# Mutating a minibinder against bacterial ribosomal protein uS4

The target was the bacterial small ribosomal subunit protein uS4.

Target sequence: MRYTGPKAKRCRRQGMNLYGSDKYDKILQKKPYGPGKGPKRRAGKGGRETEYARQLKEKQRARDIYGLSEKQFHRLYQEASAATGQTGARFKQLLEQRLDNVLYRAGFASTRIQARQFSSHGLFTIDGVRVTIPSYRLLPGQIVAVRSRSKQSPIFDGIRAAHEKYLPPNWLKVDPAQMSVEVLSLPQEDSTEQAVDMRQVIEFYSRV

Starting binder sequence: GDLEEEIARLKTPSQFVIEVLNLAKEDPERLESAIRRYEERNPGQAKPAIERYLIADDDEIMERIQRALRRVLQ

Predicted complex (target, then binder):
């Protein structure tokens, strides 16, 4: 295996392919542990320190998966914690409702980072109005579509073929021919990003 | 101008807020006039729409919009 740059190290730290390239999947398969050390470990120390480190790691992991800054991520946590009901469920809904996430989950971008770039450049509409804010919170009933002038762009080549094999989450209705997605409902837990364990993230932030 | 009037004619509050977000990002000099024209066409509706649908992670964009709204309503 040839030396890989910081992106491979970041994927190994998070335990998943953040960038979409096959090479990062292969790297994770060969080195299923964090950067800087092999498998090792010892437990003989204070549980509080280990618990904090675990919680911090999971928070960083969740943040990296969604591609948010700490400020953005913590702001959504604060909103979720102020709402009635289960904070973890609401926090995941807020993360999943972002335009950039919806574009990724609908298959219009190969990564959430790419989806953010696409939305920032105004390639999409929401209910017929051009949108440029990746953090826009989509609500049930809204329709996101590739702008008419952008439908011929080669960056969307193959999107129809991919959707013939790809099953979007059940709260999103994708129309590959129209290159659009309708938000049908708020996401249910089993339809959200499964690589993220919100319990540890909530515990990390619940410290006062 | 023609853009501000086009925004003012938008059918839904969420469409209005999406354009306000675009202006705050791309052309903040037109933000106050766009909000003013919408308020003139839809009296009492700019503030509720912005409060309900304004969701941006960028503090500078948020402050630009809130400042412009305050100026329209004073």
């Amino acid at each position: 295996m040839r030396y890989t740059g910081p992106k491979a190290k970041r994927c190994r730290r998070q335990g998943m392919n953040l960038y979409g390239s096959d090479k990062y999947d292969k790297i994770l398969q060969k080195k299923p542990y964090g950067p800087g050390k092999g498998p090792k470990r010892r437990a003989g120390k204070g549980g509080r320190e280990t618990e904090y480190a675990r919680q911090l790691k999971e928070k960083q992991r969740a943040r990296d998966i969604y591609g948010l800054s700490e400020k953005q991520f913590h702001r959504l946590y604060q909103e979720a914690s102020a709402a009635t009901g289960q904070t973890g469920a609401r926090f995941k809904q807020l993360l999943e409702q972002r335009l950039d996430n919806v574009l990724y989950r609908a298959g219009f971008a190969s990564t959430r980072i790419q989806a953010r770039q696409f939305s920032s450049h105004g390639l999409f509409t929401i209910d017929g109005v051009r949108v440029t804010i990746p953090s826009y919170r989509l609500l049930p009933g809204q329709i996101v579509a590739v702008r008419s002038r952008s439908k011929q762009s080669p960056i969307f080549d193959g999107i129809r073929a991919a959707h013939e094999k790809y099953l979007p989450p059940n709260w999103l209705k994708v129309d590959p021919a129209q290159m659009s997605v309708e938000v049908l409902s708020l996401p249910q837990e089993d339809s959200t990003e499964q690589a993220v364990d919100m319990r540890q993230v909530i515990e990390f932030y619940s410290r006062v | 101008g023609d853009l501000e009037e086009e925004i003012a004619r938008l059918k839904t509050p969420s469409q209005f807020v999406i354009e306000v977000l675009n202006l705050a990002k791309e052309d903040p000099e037109r933000l106050e006039s766009a909000i003013r024209r919408y308020e003139e066409r839809n009296p009492g509706q700019a503030k509720p729409a912005i409060e309900r649908y304004l969701i941006a992670d960028d503090d500078e964009i948020m402050e630009r919009i809130q400042r412009a709204l305050r100026r329209v309503l004073q």

All structures and effects described here were computed, and none was confirmed by experiment.

## Lys25Thr + Ala56Gly + Asp57Glu

Lys25Thr + Ala56Gly + Asp57Glu had a strongly negative predicted effect relative to the start, which remained the working design. Thr25 lost the lysine's hold on target Thr132. Glu57 kept the salt bridge to target Arg98 but lost its backbone hydrogen bonds to target Arg75 and Ser135, perhaps because the neighbouring glycine loosened the chain.

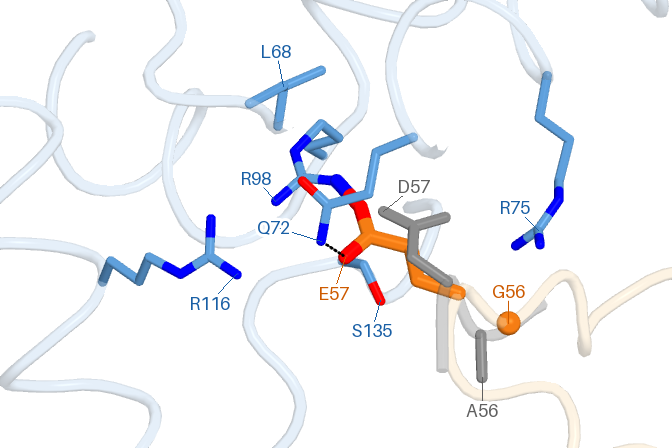
Asp57Glu and Ala56Gly near target Gln72, Arg75, Arg98 and Ser135, with old side chains gray, new ones orange and target residues blue. In every panel, a dashed line is a polar contact in that particular model; the description keeps to bonds found in a majority of the models.

## Ile18Glu + Glu19Trp + Ile55Glu

For Ile18Glu + Glu19Trp + Ile55Glu, the predicted effect was strongly negative. The binder could not be placed reliably, leaving no new contacts to interpret. Ile18 had rested against target Ile126, Val129, Val131 and Tyr136, a hydrophobic patch where a carboxylate would probably be costly.

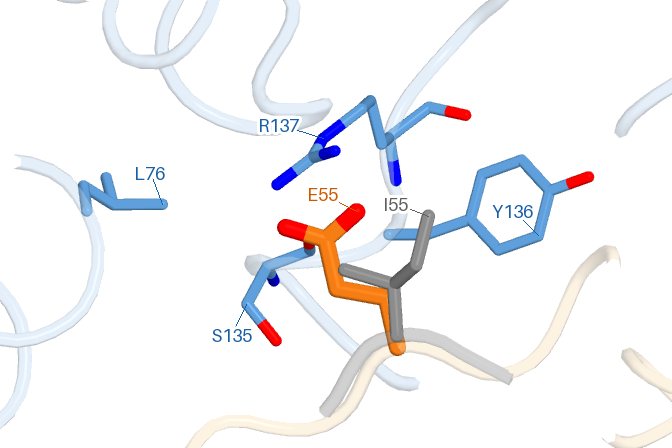
Ile55Glu, overlaid on the earlier pose, near target Leu76, Ser135, Tyr136 and Arg137.

## Asp57Leu

Asp57Leu alone gave a negative predicted effect. This binder loop residue gave up its salt bridge to target Arg98 and its backbone hydrogen bonds, and the leucine only grazed the surface. In this sequence background, nothing appeared to compensate.

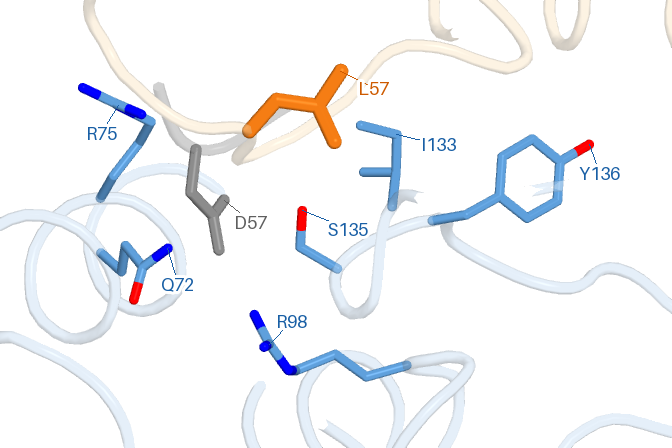
Asp57Leu among target Arg75, Arg98, Ile133 and Ser135.

## Lys25Asn + Ile55Tyr + Asp57Ser

The prediction for Lys25Asn + Ile55Tyr + Asp57Ser was negative. Tyr55 lay against target Ser135 as well as Arg137, but the shorter Asn25 hardly reached target Thr132, and neutral Ser57 could not form the salt bridge to target Arg98.

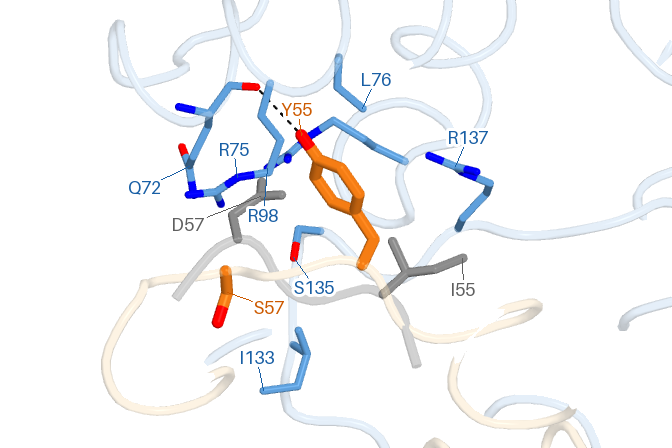
Asp57Ser and Ile55Tyr beside target Gln72, Arg98, Ser135 and Arg137.

## Leu10Ala + Ala56Thr + Asp57Leu

Together, Leu10Ala + Ala56Thr + Asp57Leu had a negative predicted effect. Leu10 had been peripheral, and Thr56 gained a backbone hydrogen bond to target Gln72. However, Leu57 lost the aspartate's polar contacts, and binder Gln15 released the backbone of target Asp127.

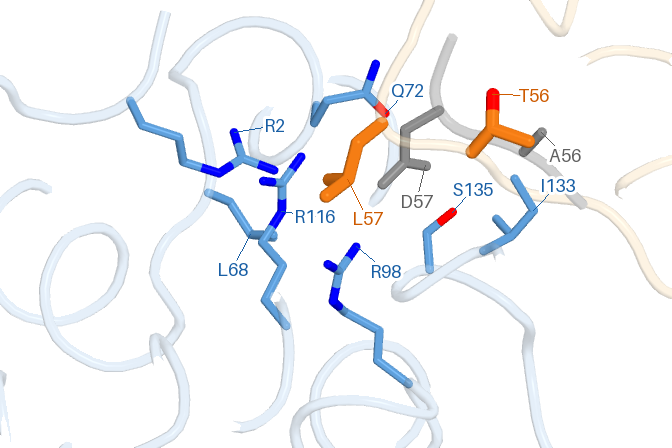
Asp57Leu and Ala56Thr near target Gln72, Arg98 and Ser135.

## Ile18Phe

Ile18Phe came out strongly negative in the prediction. The ring met the same hydrophobic target residues as the isoleucine, while binder Glu19 left target Val129 and binder Asp57 switched its salt bridge from target Arg98 to Arg75. Extra bulk on helix 2 may have shifted the binder's seating.

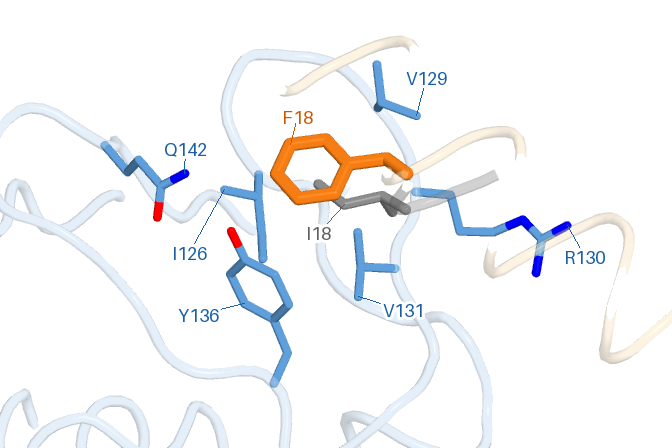
Ile18Phe against target Ile126, Val129, Val131 and Tyr136.

## Gly1Gln + Glu19Ala + Asp57Leu

With Gly1Gln + Glu19Ala + Asp57Leu, the predicted effect was negative. Gln1 made no lasting contact, and Ala19 barely reached target Val129. Leu57 kept a backbone hydrogen bond to target Arg75 and leaned on target Tyr136, but the salt bridge to target Arg98 was gone.

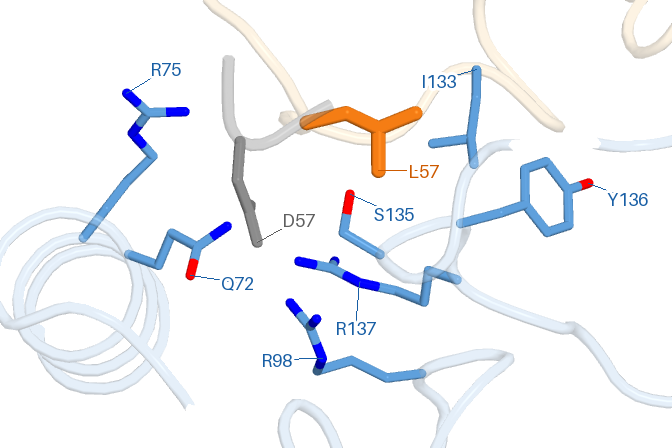
Asp57Leu near target Arg75, Arg98 and Tyr136.

## Met62His

Met62His produced a negative predicted effect. Neither residue at this helix 5 position engaged the target steadily. Binder Ser14 gained a hydrogen bond to target Gln142 and binder Asp57 lost its backbone bond to target Ser135, an exchange that did not clearly explain the result.

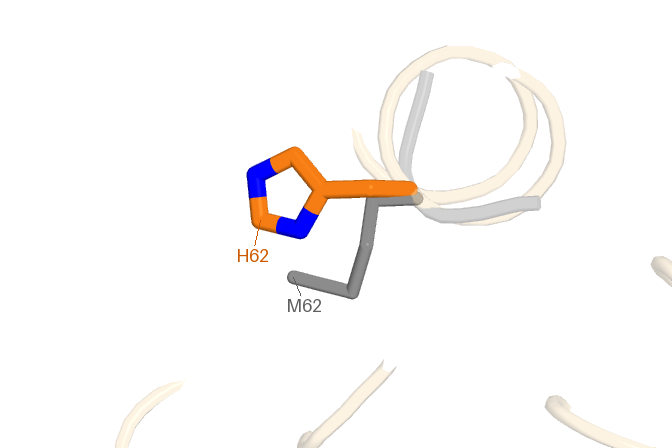
Met62His, with no target residue close enough to draw.

## Ala56Glu

The predicted effect of Ala56Glu was strongly negative. The alanine in helix 4 had only brushed the target. Glu56 made a backbone hydrogen bond to target Arg75, but binder Asp57 lost its own to target Ser135, suggesting that the larger, charged residue disturbed the adjoining loop.

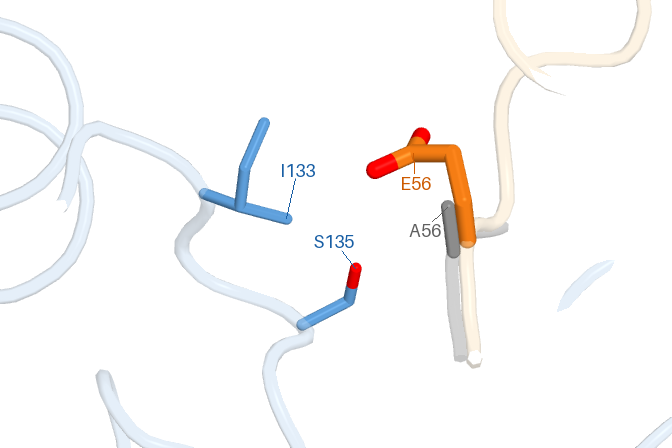
Ala56Glu beside target Ile133 and Ser135.

## Asp59Glu

Asp59Glu had a negative predicted effect. The salt bridges from helix 5 to target Lys71 and Arg75 survived, but binder Asp57 no longer rested on target Ser135. Since the charge was unchanged, the added length probably nudged the loop.

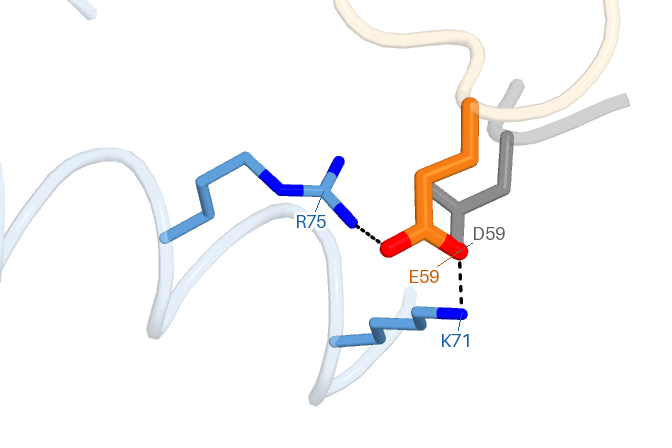
Asp59Glu with target Lys71 and Arg75.

## Tyr53Gln + Met62His + Leu73Phe

For Tyr53Gln + Met62His + Leu73Phe, the predicted effect was positive, and all three mutations entered the working design. The contacts did not explain the gain: Gln53 lost the tyrosine's packing against target Leu139, and neither His62 nor Phe73 held a target contact. Met62His alone had been negative, which pointed to the other mutations or to the combination.

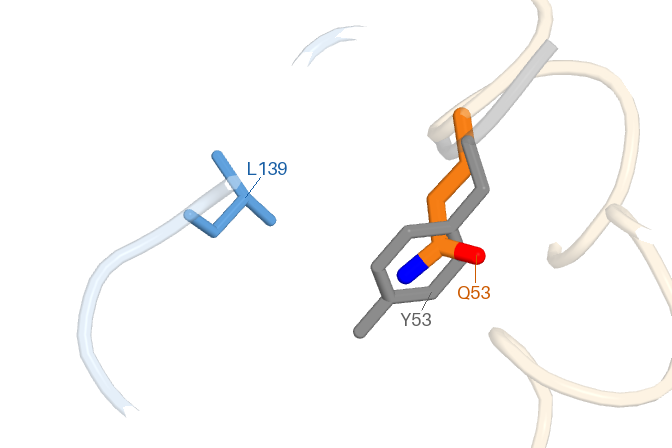
Tyr53Gln beside target Leu139.

## Lys25Ala + Glu26Arg + Asp59Ser

Against the new working design, Lys25Ala + Glu26Arg + Asp59Ser had a negative predicted effect. Arg26 took over the lysine's hydrogen bonds to the backbone of target Ser120 and Thr132. However, the salt bridges to target Arg130, Lys71 and Arg75 disappeared, consistent with these basic residues preferring acidic partners.

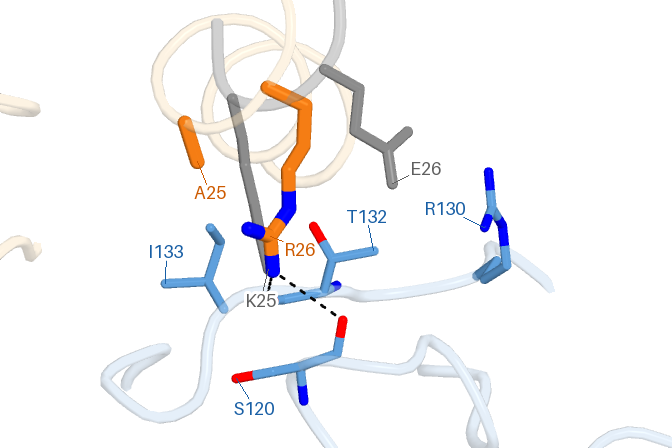
Lys25Ala and Glu26Arg near target Ser120, Arg130, Thr132 and Ile133.

## Gln15Lys + Asn22His + Ala56Glu

Gln15Lys + Asn22His + Ala56Glu gave a strongly negative predicted effect. Lys15 lost the hydrogen bond to the backbone of target Asp127, His22 kept only part of the asparagine's network, and binder Lys25 let go of the target backbone. Ala56Glu, previously unfavorable alone, may also have contributed.

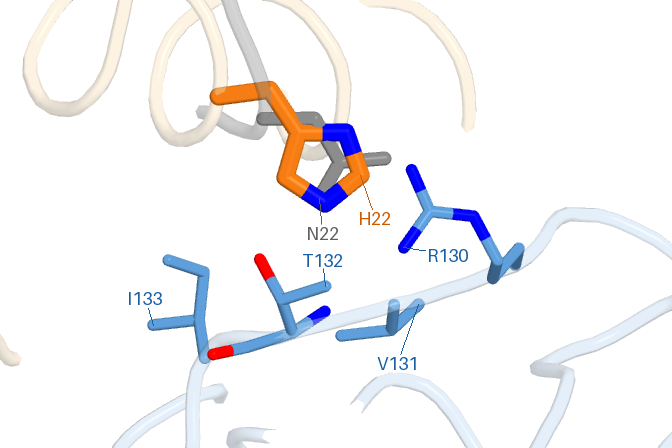
Asn22His alongside target Arg130, Val131, Thr132 and Ile133.

## Lys25Gln + Ile55Arg + His62Tyr

The design carrying Lys25Gln + Ile55Arg + His62Tyr showed a negative predicted effect. Arg55 found a salt bridge to target Glu79, while Tyr62 stayed unengaged. Gln25 still hydrogen-bonded to target Thr132, but lost the lysine's bonds to the target backbone, and binder Asn22 lost its bond to the same threonine's backbone.

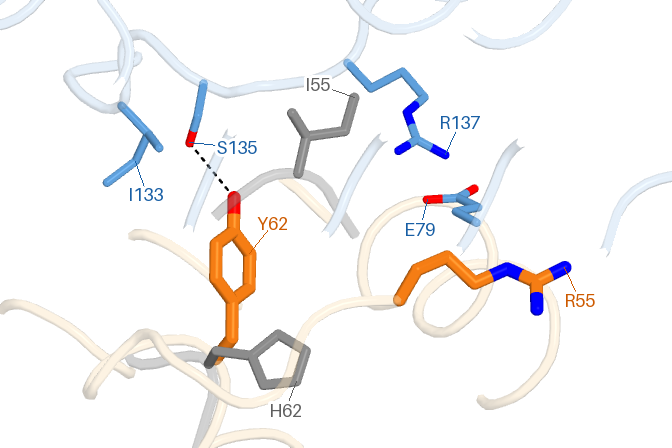
Ile55Arg and His62Tyr, with the old binder overlaid on the new pose, shown with target Glu79 and Arg137.

## Ser14Trp

Ser14Trp was negative in the prediction. The serine in helix 2 had skimmed target Tyr136 and Gln142, whereas the tryptophan packed against target Asp127 and hydrogen-bonded to it. These added contacts left the outcome unexplained.

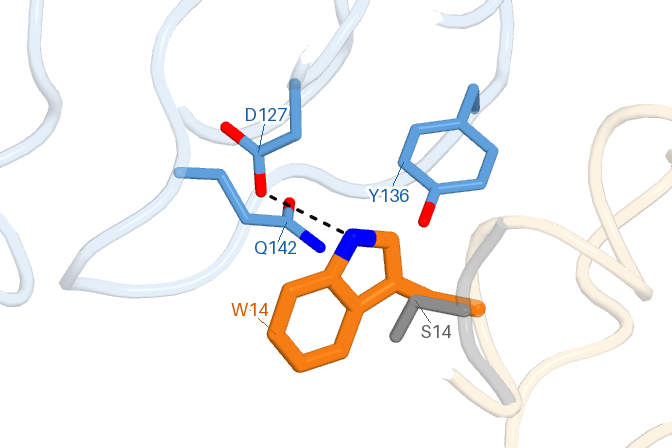
Ser14Trp near target Asp127, Tyr136 and Gln142.

## Asn22Asp

Asn22Asp had a strongly negative predicted effect. The asparagine had hydrogen-bonded to the backbone of target Arg130 and Thr132, which the aspartate scarcely touched, and binder Gln15 and Lys25 also lost hydrogen bonds. Aspartate has nearly the same shape but lacks the amide donor, which this stretch of target backbone probably required.

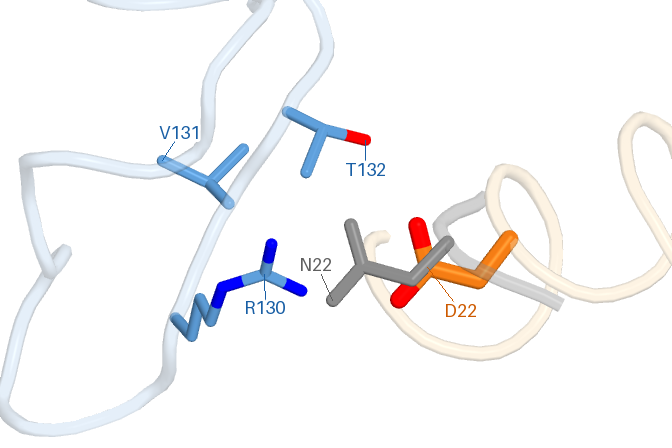
Asn22Asp alongside target Arg130, Val131 and Thr132.

## Asp57Leu

Added to Tyr53Gln + Met62His + Leu73Phe, Asp57Leu had a positive predicted effect and joined the working design. The salt bridge to target Arg98 went, as did that between binder Asp59 and target Lys71. This time, though, the Leu57 backbone bonded to target Gln72 and Arg75, binder Ile55 added a backbone bond to that arginine, and binder Gln53 bonded to the backbone of target Arg137. The changed background apparently let the loop settle differently, which would explain why the same mutation had been negative earlier.

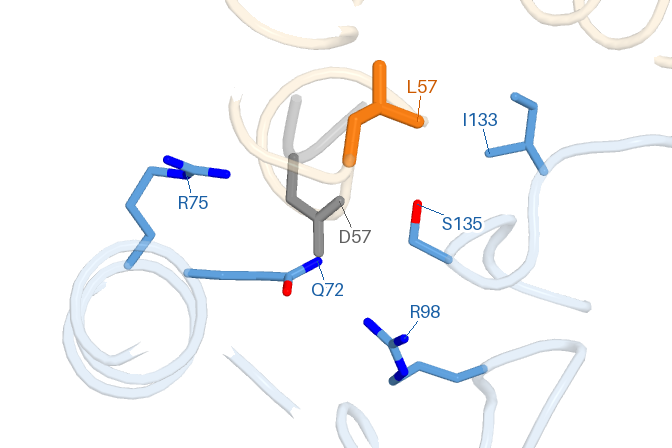
Asp57Leu among target Gln72, Arg75, Arg98 and Ser135.

## Ile18Arg + Ala56Phe + Asp58Ala

The predicted effect of Ile18Arg + Ala56Phe + Asp58Ala was strongly negative, and no trustworthy complex emerged. Any of the mutations could have contributed. Arg18 brought charge to the hydrophobic patch, Phe56 added bulk near target Arg137, and Ala58 removed a carboxylate that had paired with target Arg116.

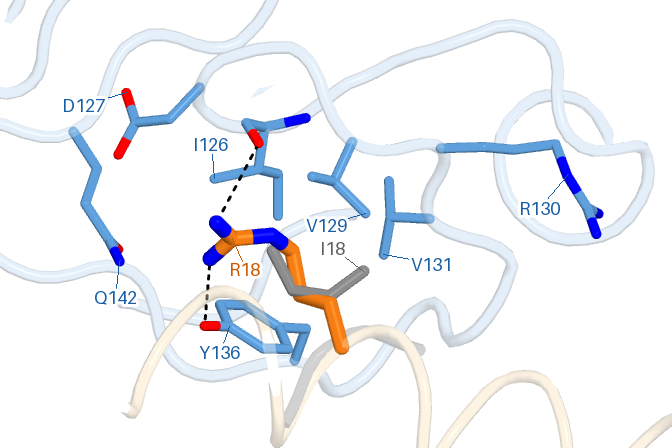
Ile18Arg near target Ile126, Val129, Val131 and Tyr136.

## Tyr53Gln + Asp57Leu + Met62His + Leu73Phe

The best design carried Tyr53Gln + Asp57Leu + Met62His + Leu73Phe, with a strongly positive predicted effect relative to the start and a confidently modelled interface.

Final binder sequence: GDLEEEIARLKTPSQFVIEVLNLAKEDPERLESAIRRYEERNPGQAKPAIERQLIALDDEIHERIQRALRRVFQ

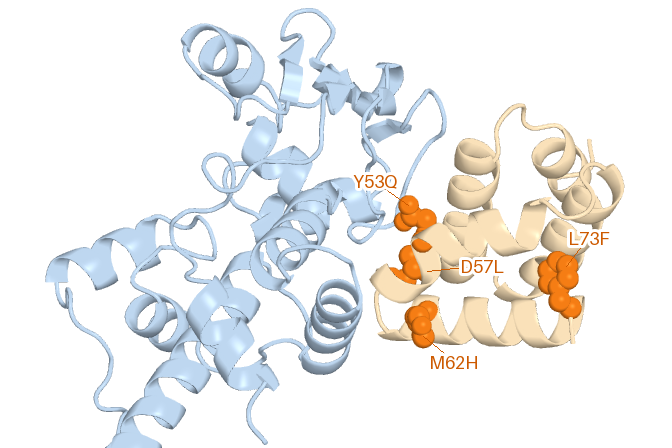
The whole final complex, with the target pale blue, the binder pale orange and the side chains that differ from the start as orange spheres.

On binder helix 2, the predictions favored isoleucine at position 18 against target Ile126, Val129, Val131 and Tyr136, and the amide of Asn22 against the backbone of target Arg130 and Thr132. Around these, binder Gln15 and Lys25 supplied hydrogen bonds to the target backbone, binder Leu21 added hydrophobic packing, and binder Glu26 paired with target Arg130.

Across binder positions 53 to 59, they favored a small Ala56, backbone hydrogen bonds to target Gln72 and Arg75, and aspartates at 58 and 59 facing target Arg116 and Arg75. Leucine at 57 was favored only alongside binder Gln53, His62 and Phe73.

The single mutations argued against an aromatic ring at 18, an acid at 22, tryptophan at 14 and glutamate at 56 or 59. Charge at 18 and replacement of Lys25 also looked worth avoiding, though both were tested only in combination with other mutations.